Client: How does this 86-residue minibinder sit on its target, a bacterial four helix bundle protein?

Target: MQNDECGMQRGSMEQKRDILERTKAFALRIIRLYSALPQKTEAQVLGKQVLRSGTSVGAQLREGKRSRSDVEMISKTESALQELEETAYWLELLAESGIVKAELLADLQRETDELTAILVTSVKTLKSRKAK

Starting design: MSKEEQFRAALDEIGEELEKSGDEKSIELYQRMARRAIRRLEKFDGSPEKDAVAFMVVILKAIKNVFSKFPNITKIVDKYIKKLQQ

A model of the two together, with the target as the first chain:
Amino acid sequence: MQNDECGMQRGSMEQKRDILERTKAFALRIIRLYSALPQKTEAQVLGKQVLRSGTSVGAQLREGKRSRSDVEMISKTESALQELEETAYWLELLAESGIVKAELLADLQRETDELTAILVTSVKTLKSRKAK
Amino acid sequence: MSKEEQFRAALDEIGEELEKSGDEKSIELYQRMARRAIRRLEKFDGSPEKDAVAFMVVILKAIKNVFSKFPNITKIVDKYIKKLQQ
Repeated sequence: MQNDECGMQRGSMEQKRDILERTKAFALRIIRLYSALPQKTEAQVLGKQVLRSGTSVGAQLREGKRSRSDVEMISKTESALQELEETAYWLELLAESGIVKAELLADLQRETDELTAILVTSVKTLKSRKAK
Repeated sequence: MSKEEQFRAALDEIGEELEKSGDEKSIELYQRMARRAIRRLEKFDGSPEKDAVAFMVVILKAIKNVFSKFPNITKIVDKYIKKLQQ
């Protein structure tokens, strides 16, 4: 680092948090939700669905990154987007059916939407880069 | 009548009842919920019947919670939940 700390963009220092760590944190929040669900069959059936889809998001992205292929990364990021849409659906049902109070899911639902927006942008960027 | 046929019959009867209301926004919301439910029912292909039935019951309970303000919806939903759980 030469100097000129004032010349560096502050956003670049925050870029050290990566999407892989954020989607891991998301998966852990999904696991906590699952662990807190009632033992009733309805809650367990939906819980298993949201557990699978919610934990798959980060797994898909890690697989894409490990490939070191833009084509594969695009494919895995699009798969992660499908898992986020499915996760959003199961969270909606848990709230609408009354299994979980809606306010308890609001933050997790917001994070699902934010991750979706990030990955949509990431796909656009990757496709633009590949087209070069 | 299979469980899936009973579920589809429930969705049809609820839809017919909501159409009597003329509330176009609620009818569109319902149609969207029903289409998404039918699409997601595929996730239970190969699963035990009790898991598919549990999903169907969750959908019907969600419909009841969202549309209970309209006449007869609760009665229709409760009828089909009983049938599905027999």

Consultant: It lies against the target with helices 2 and 3. On helix 2, Arg36, Arg40 and Lys43 form salt bridges with target Glu92, Glu85 and Glu86. On helix 3, Ala54, Phe55, Val58 and Ile59 cover a hydrophobic patch formed by target Val45, Leu46, Trp90 and Leu93. All structures and binding changes here are predictions rather than measurements.

Client: Taking this as the parent sequence, is the design with V57T and V58S a stronger binder?

Consultant: No, it is predicted to be far weaker. On helix 3, Val58 rests against target Glu42 and Leu46, while binder Val57 only grazes that glutamate. The variant has no reliable pose. Two polar replacements plausibly cost hydrophobic packing, though their effects cannot be separated.

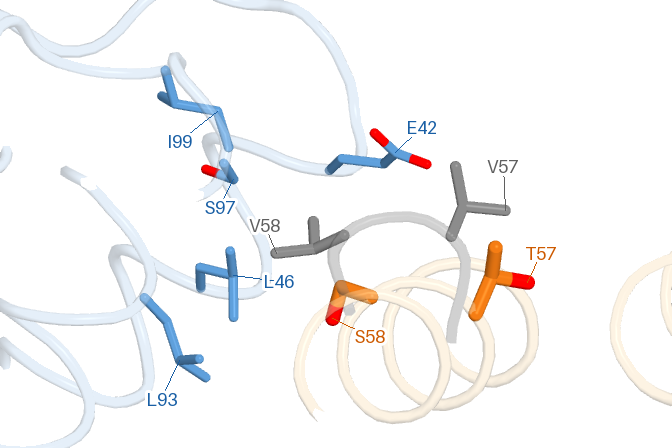
V57T and V58S near target Glu42, Leu46 and Leu93, with old side chains gray, new ones orange and target residues blue. Here and below, any dashes link polar atoms that lie close in one sampled model; some don't hold up in repeat predictions, and the text doesn't count them.

Client: Does I73V disrupt the binder's association with the target?

Consultant: No, predicted association improves, and this becomes the parent sequence. The substitution trims a side chain on helix 4, where neither residue keeps in touch with the target, so contacts do not explain the gain.

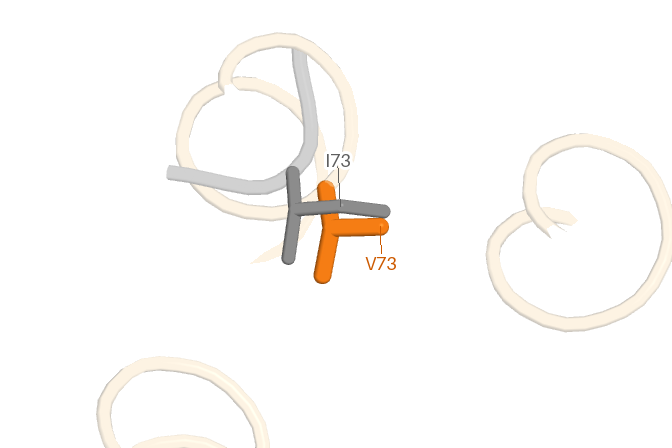
I73V, with no target residue close enough to draw.

Client: Would F44Q with K61Y tighten or loosen the grip?

Consultant: Loosen it greatly, by prediction. Phe44 on helix 2 lies against target Val45 and Trp90, and Lys61 on helix 3 pairs with target Glu42. The variant cannot be placed with confidence. Losing aromatic packing is a plausible cause, but either substitution could contribute.

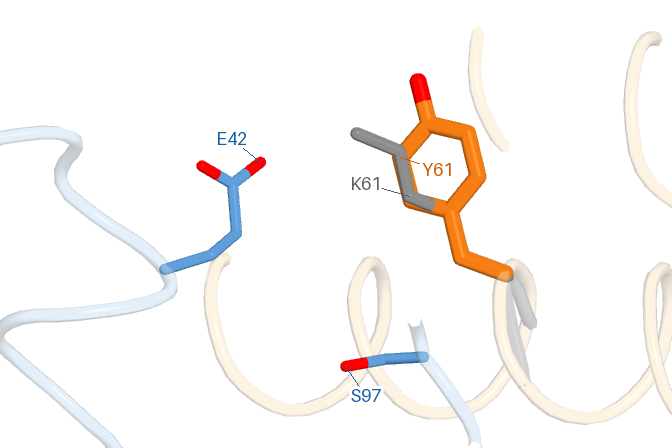
K61Y laid onto the earlier design's pose, near target Glu42 and Ser97.

Client: Tell me what R40F with K43F does to affinity.

Consultant: Predicted affinity stays about the same, so neither is kept. These helix 2 positions give up salt bridges to target Glu85 and Glu86, and both new rings meet target Glu86 and Trp90. That packing may compensate, along with removing a positive charge near target Arg52 and gaining a bridge from binder Arg39 to target Glu85.

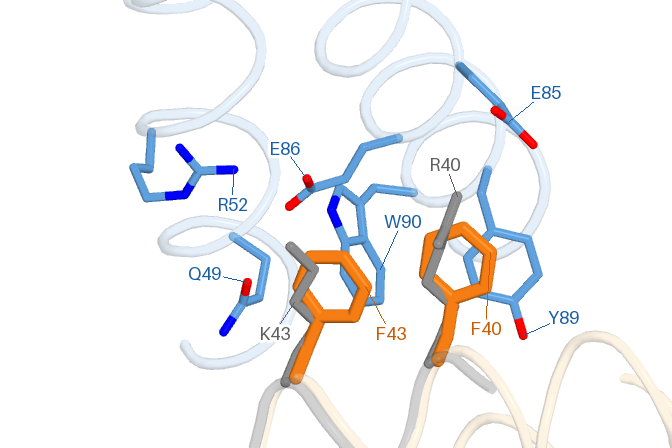
R40F and K43F near target Arg52, Glu85, Glu86, Tyr89 and Trp90.

Client: Predict the direction in which R40I shifts affinity.

Consultant: Downward; computed affinity drops. Isoleucine contacts target Tyr89 and Trp90 but forfeits arginine's bridge to target Glu85, and binder Asn65 loses a hydrogen bond to the backbone of target Ser97. A side chain that branches so near the backbone may fit this helical site poorly.

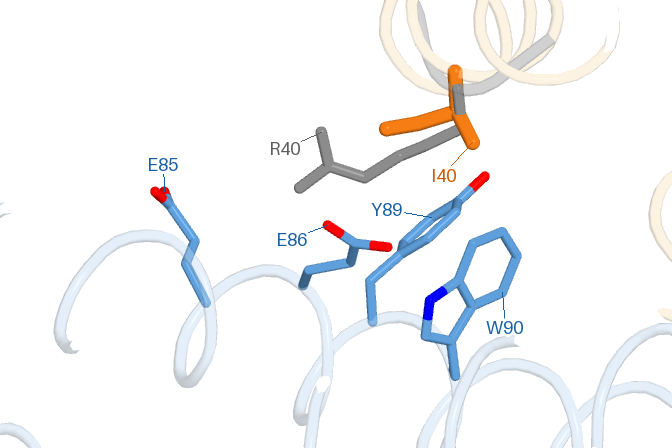
R40I near target Glu85, Glu86, Tyr89 and Trp90.

Client: Is the design with M33K and K50R a stronger binder?

Consultant: Yes, it is predicted to be stronger, and both join the parent sequence. On helix 2, Met33 only brushes target Glu96, whereas lysine bridges to target Glu92 and Glu96, a natural match for that acidic pair. On helix 3, Arg50 hydrogen-bonds to target Thr41, where lysine has no lasting contact. Either or both could supply the gain.

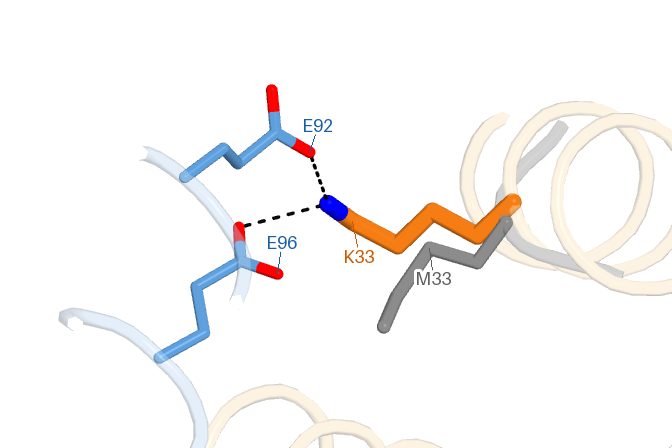
M33K near target Glu92 and Glu96.

Client: Do R36K and I59N disrupt association?

Consultant: No, modelled association is essentially unaffected, and the parent sequence stands. Binder Lys36 still rests on target Tyr89 but lacks arginine's bridge to target Glu92. Binder Asn59 stays against target Leu93 and adds a hydrogen bond to target Tyr89, which may offset that loss.

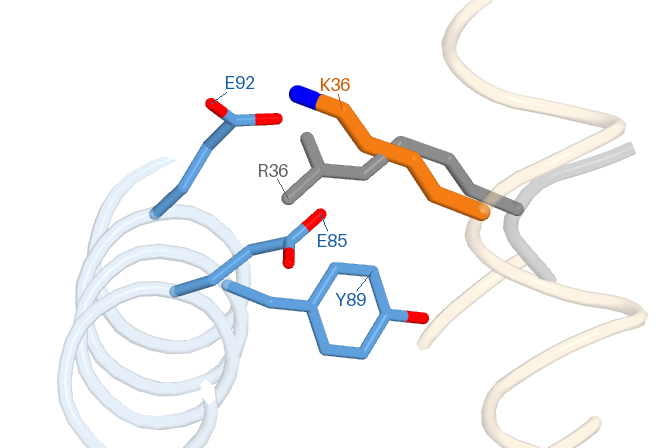
R36K near target Glu85, Tyr89 and Glu92.

Client: Would F55W tighten or loosen the grip?

Consultant: It is expected to loosen it. Phe55 on helix 3 nestles against target Tyr89 and Trp90, while tryptophan only skims these and the surrounding hydrophobic residues. The larger ring probably cannot settle into the same space.

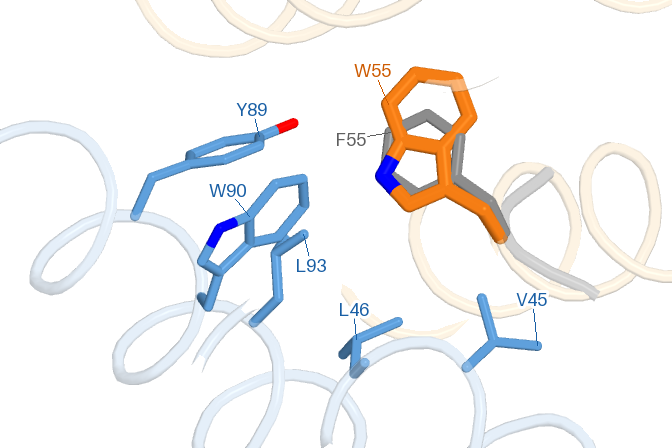
F55W near target Val45, Leu46, Tyr89, Trp90 and Leu93.

Client: Tell me what D51G with A54L does to affinity.

Consultant: It lowers predicted affinity sharply. Both original helix 3 residues sit against target Val45. Glycine hardly reaches it, and leucine meets target Thr41 and Glu42 instead. Glycine may destabilize the helix, or leucine may crowd a close approach; the pair does not tell us which.

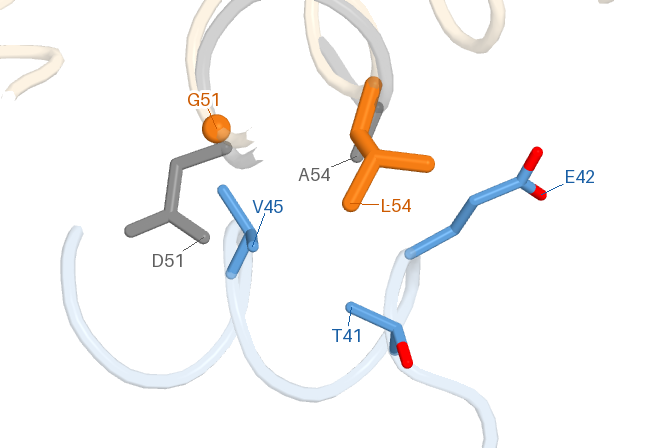
D51G and A54L near target Thr41, Glu42 and Val45.

Client: In which direction does K61N shift affinity?

Consultant: Neither; predicted affinity is about unchanged, and lysine stays. Asparagine gives up the salt bridge to target Glu42 and only grazes target Glu96 and Ser97. That bridge appears dispensable, perhaps because water competes for its charges.

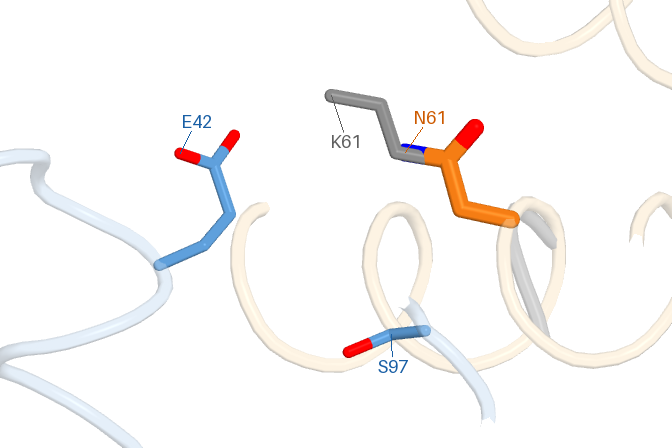
K61N near target Glu42 and Ser97.

Client: Is the design with R36V and I59Y a stronger binder?

Consultant: No, it is predicted to bind about as well, and is set aside. Binder Val36 keeps contact with target Tyr89 without the bridge to target Glu92, and binder Tyr59 meets target Leu93 more lightly than isoleucine does. New packing of binder Phe55 against target Leu93, and binder Val58 against target Ile99, may make up the difference.

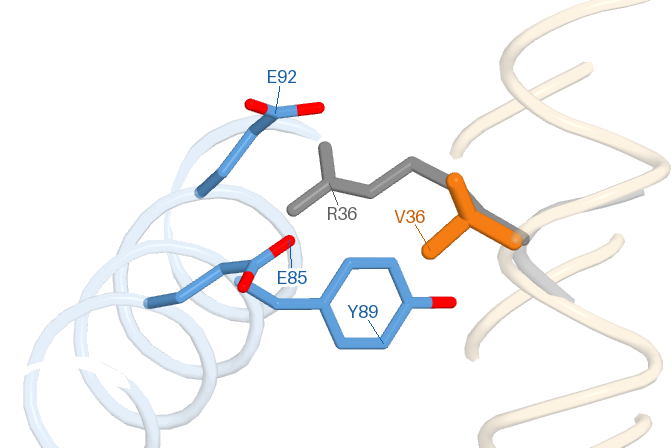
R36V near target Glu85, Tyr89 and Glu92.

Client: Do F55V and I59W disrupt association?

Consultant: No, computed association hardly changes, and neither is adopted. Binder Val55 keeps contact with target Trp90 but not Tyr89, while binder Trp59 takes over against target Leu93. The positions are a helical turn apart, so enlarging one may balance shrinking the other.

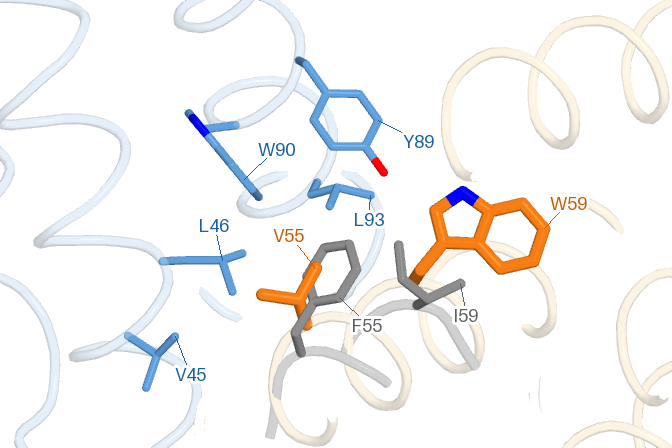
F55V and I59W near target Tyr89, Trp90 and Leu93.

Client: Would V58H tighten or loosen the grip?

Consultant: Loosen it severely, according to the prediction. Histidine keeps valine's contacts with target Glu42 and Leu46, reaches target Ile99 and hydrogen-bonds to the backbone of target Glu42, although binder Lys61 loses its salt bridge. Fitting a larger, polar ring into this hydrophobic spot probably costs more than the added contacts return.

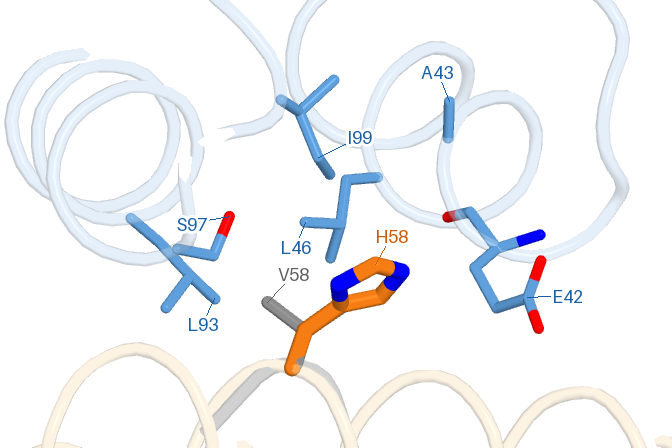
V58H near target Glu42, Leu46, Leu93 and Ile99.

Client: Tell me what F55M with K61N does to affinity.

Consultant: It leaves predicted affinity roughly unchanged, so the parent sequence holds. Binder Met55 contacts target Leu46 and Trp90 in place of Tyr89 and Trp90, suggesting that a flexible hydrophobic chain can stand in for the ring. Binder Asn61 again drops the bridge to target Glu42.

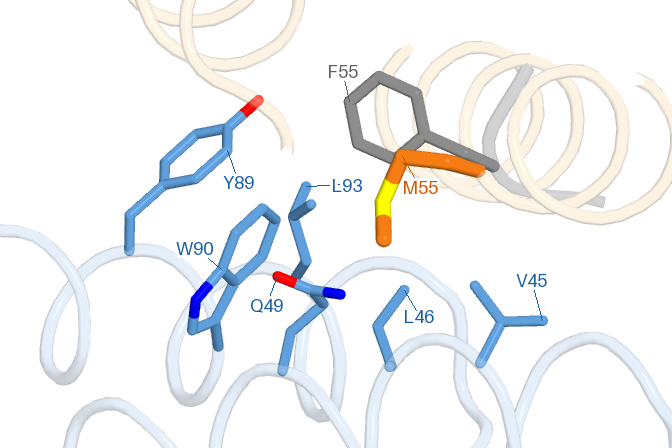
F55M near target Leu46, Tyr89 and Trp90.

Client: Predict the direction in which R40A with I59V shifts affinity.

Consultant: Upward; expected affinity rises, and both enter the parent sequence. Binder Ala40 stays against target Tyr89 but loses arginine's bridge to target Glu86, while binder Val59 still meets target Leu93. Binder Arg39 now pairs with target Glu85, and binder Lys43 leans on target Glu86 and Trp90, though binder Arg36 lets go of target Glu92. Smaller side chains may let their neighbors settle, but neither substitution can be credited alone.

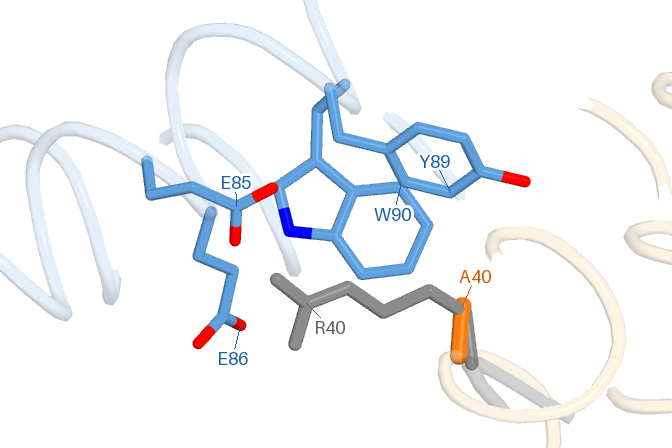
R40A near target Glu85, Glu86, Tyr89 and Trp90.

Client: Is the design with A40F and D51Y a stronger binder?

Consultant: No, predicted binding is similar, so it is not carried forward. Binder Phe40 extends from target Tyr89 to Glu86 and Trp90, and binder Tyr51 rests on target Val45 as aspartate does. The added bulk brings no evident net benefit.

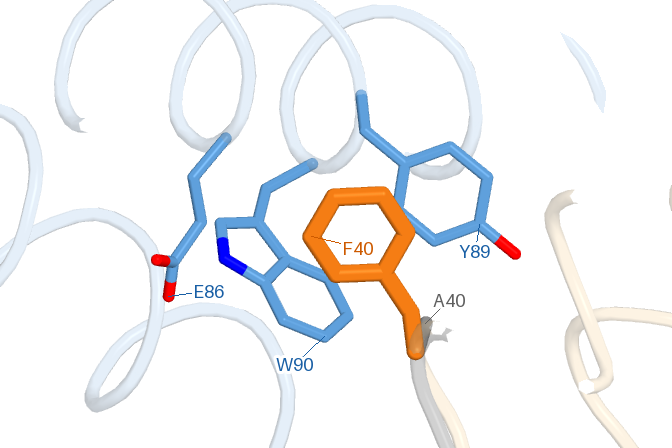
A40F near target Glu86, Tyr89 and Trp90.

Client: Does K69E disrupt association?

Consultant: No, association is predicted to be unaffected, and lysine remains. Neither residue in this binder loop steadily contacts the target, which probably explains why reversing the charge matters little.

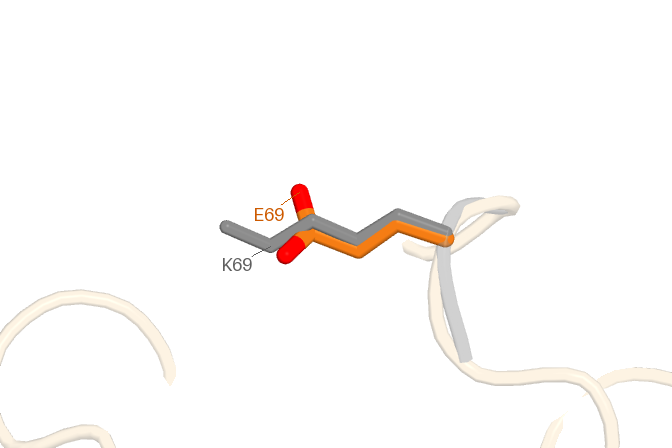
K69E, with no target residue close enough to draw.

Client: Would R50K with D51E tighten or loosen the grip?

Consultant: Likely neither, by prediction, so the parent sequence stays. Binder Lys50 only brushes target Thr41, where arginine sits more closely, and binder Glu51 preserves contact with target Val45. Both substitutions conserve charge, which may be why they are tolerated.

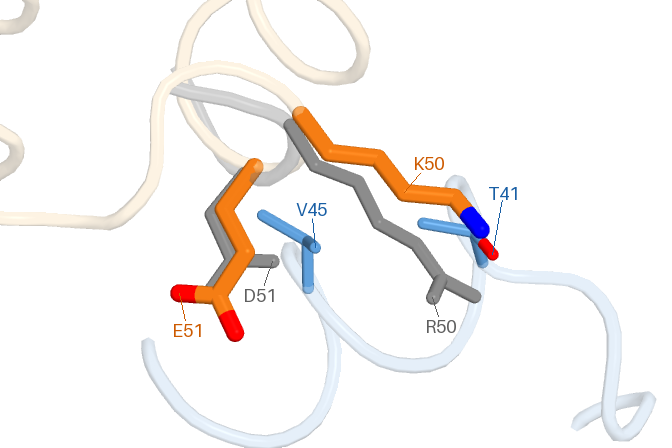
R50K and D51E near target Thr41 and Val45.

Client: Which design is best overall?

Consultant: The one carrying M33K, R40A, K50R, I59V and I73V. It is predicted to bind far better than the starting design, with a confidently modelled interface.

Its sequence: MSKEEQFRAALDEIGEELEKSGDEKSIELYQRKARRAIRALEKFDGSPERDAVAFMVVVLKAIKNVFSKFPNVTKIVDKYIKKLQQ

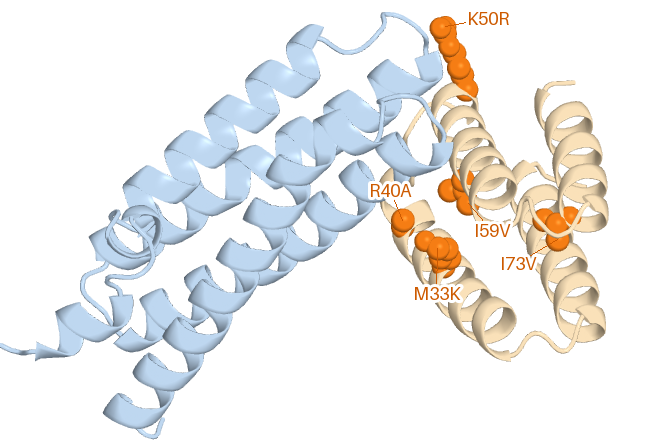
The whole final complex, with the target pale blue, the binder pale orange and side chains that differ from the start as orange spheres.

Client: What does this target want from a binder?

Consultant: The predictions favor modestly sized hydrophobic side chains on helix 3, facing target Val45, Leu46, Trp90 and Leu93. Binder position 58 does best with valine, and position 55 suits phenylalanine, with methionine or valine tolerated in paired substitutions. Position 59 is more permissive.

On helix 2, they favor positive charges facing target Glu85, Glu86, Glu92 and Glu96, supplied by binder Lys33, Arg36, Arg39 and Lys43. Alanine suffices at binder position 40, and binder Arg50 reaches target Thr41. Individual salt bridges, such as that of binder Lys61, can be expendable.

They disfavor histidine at binder position 58, tryptophan at 55 and isoleucine at 40. Keeping binder Phe44, Ala54 and Val57 and avoiding glycine at 51 also looks prudent, though that evidence comes only from pairs. Across this surface, predicted binding seems to depend more on how well a side chain fits than on how much it touches.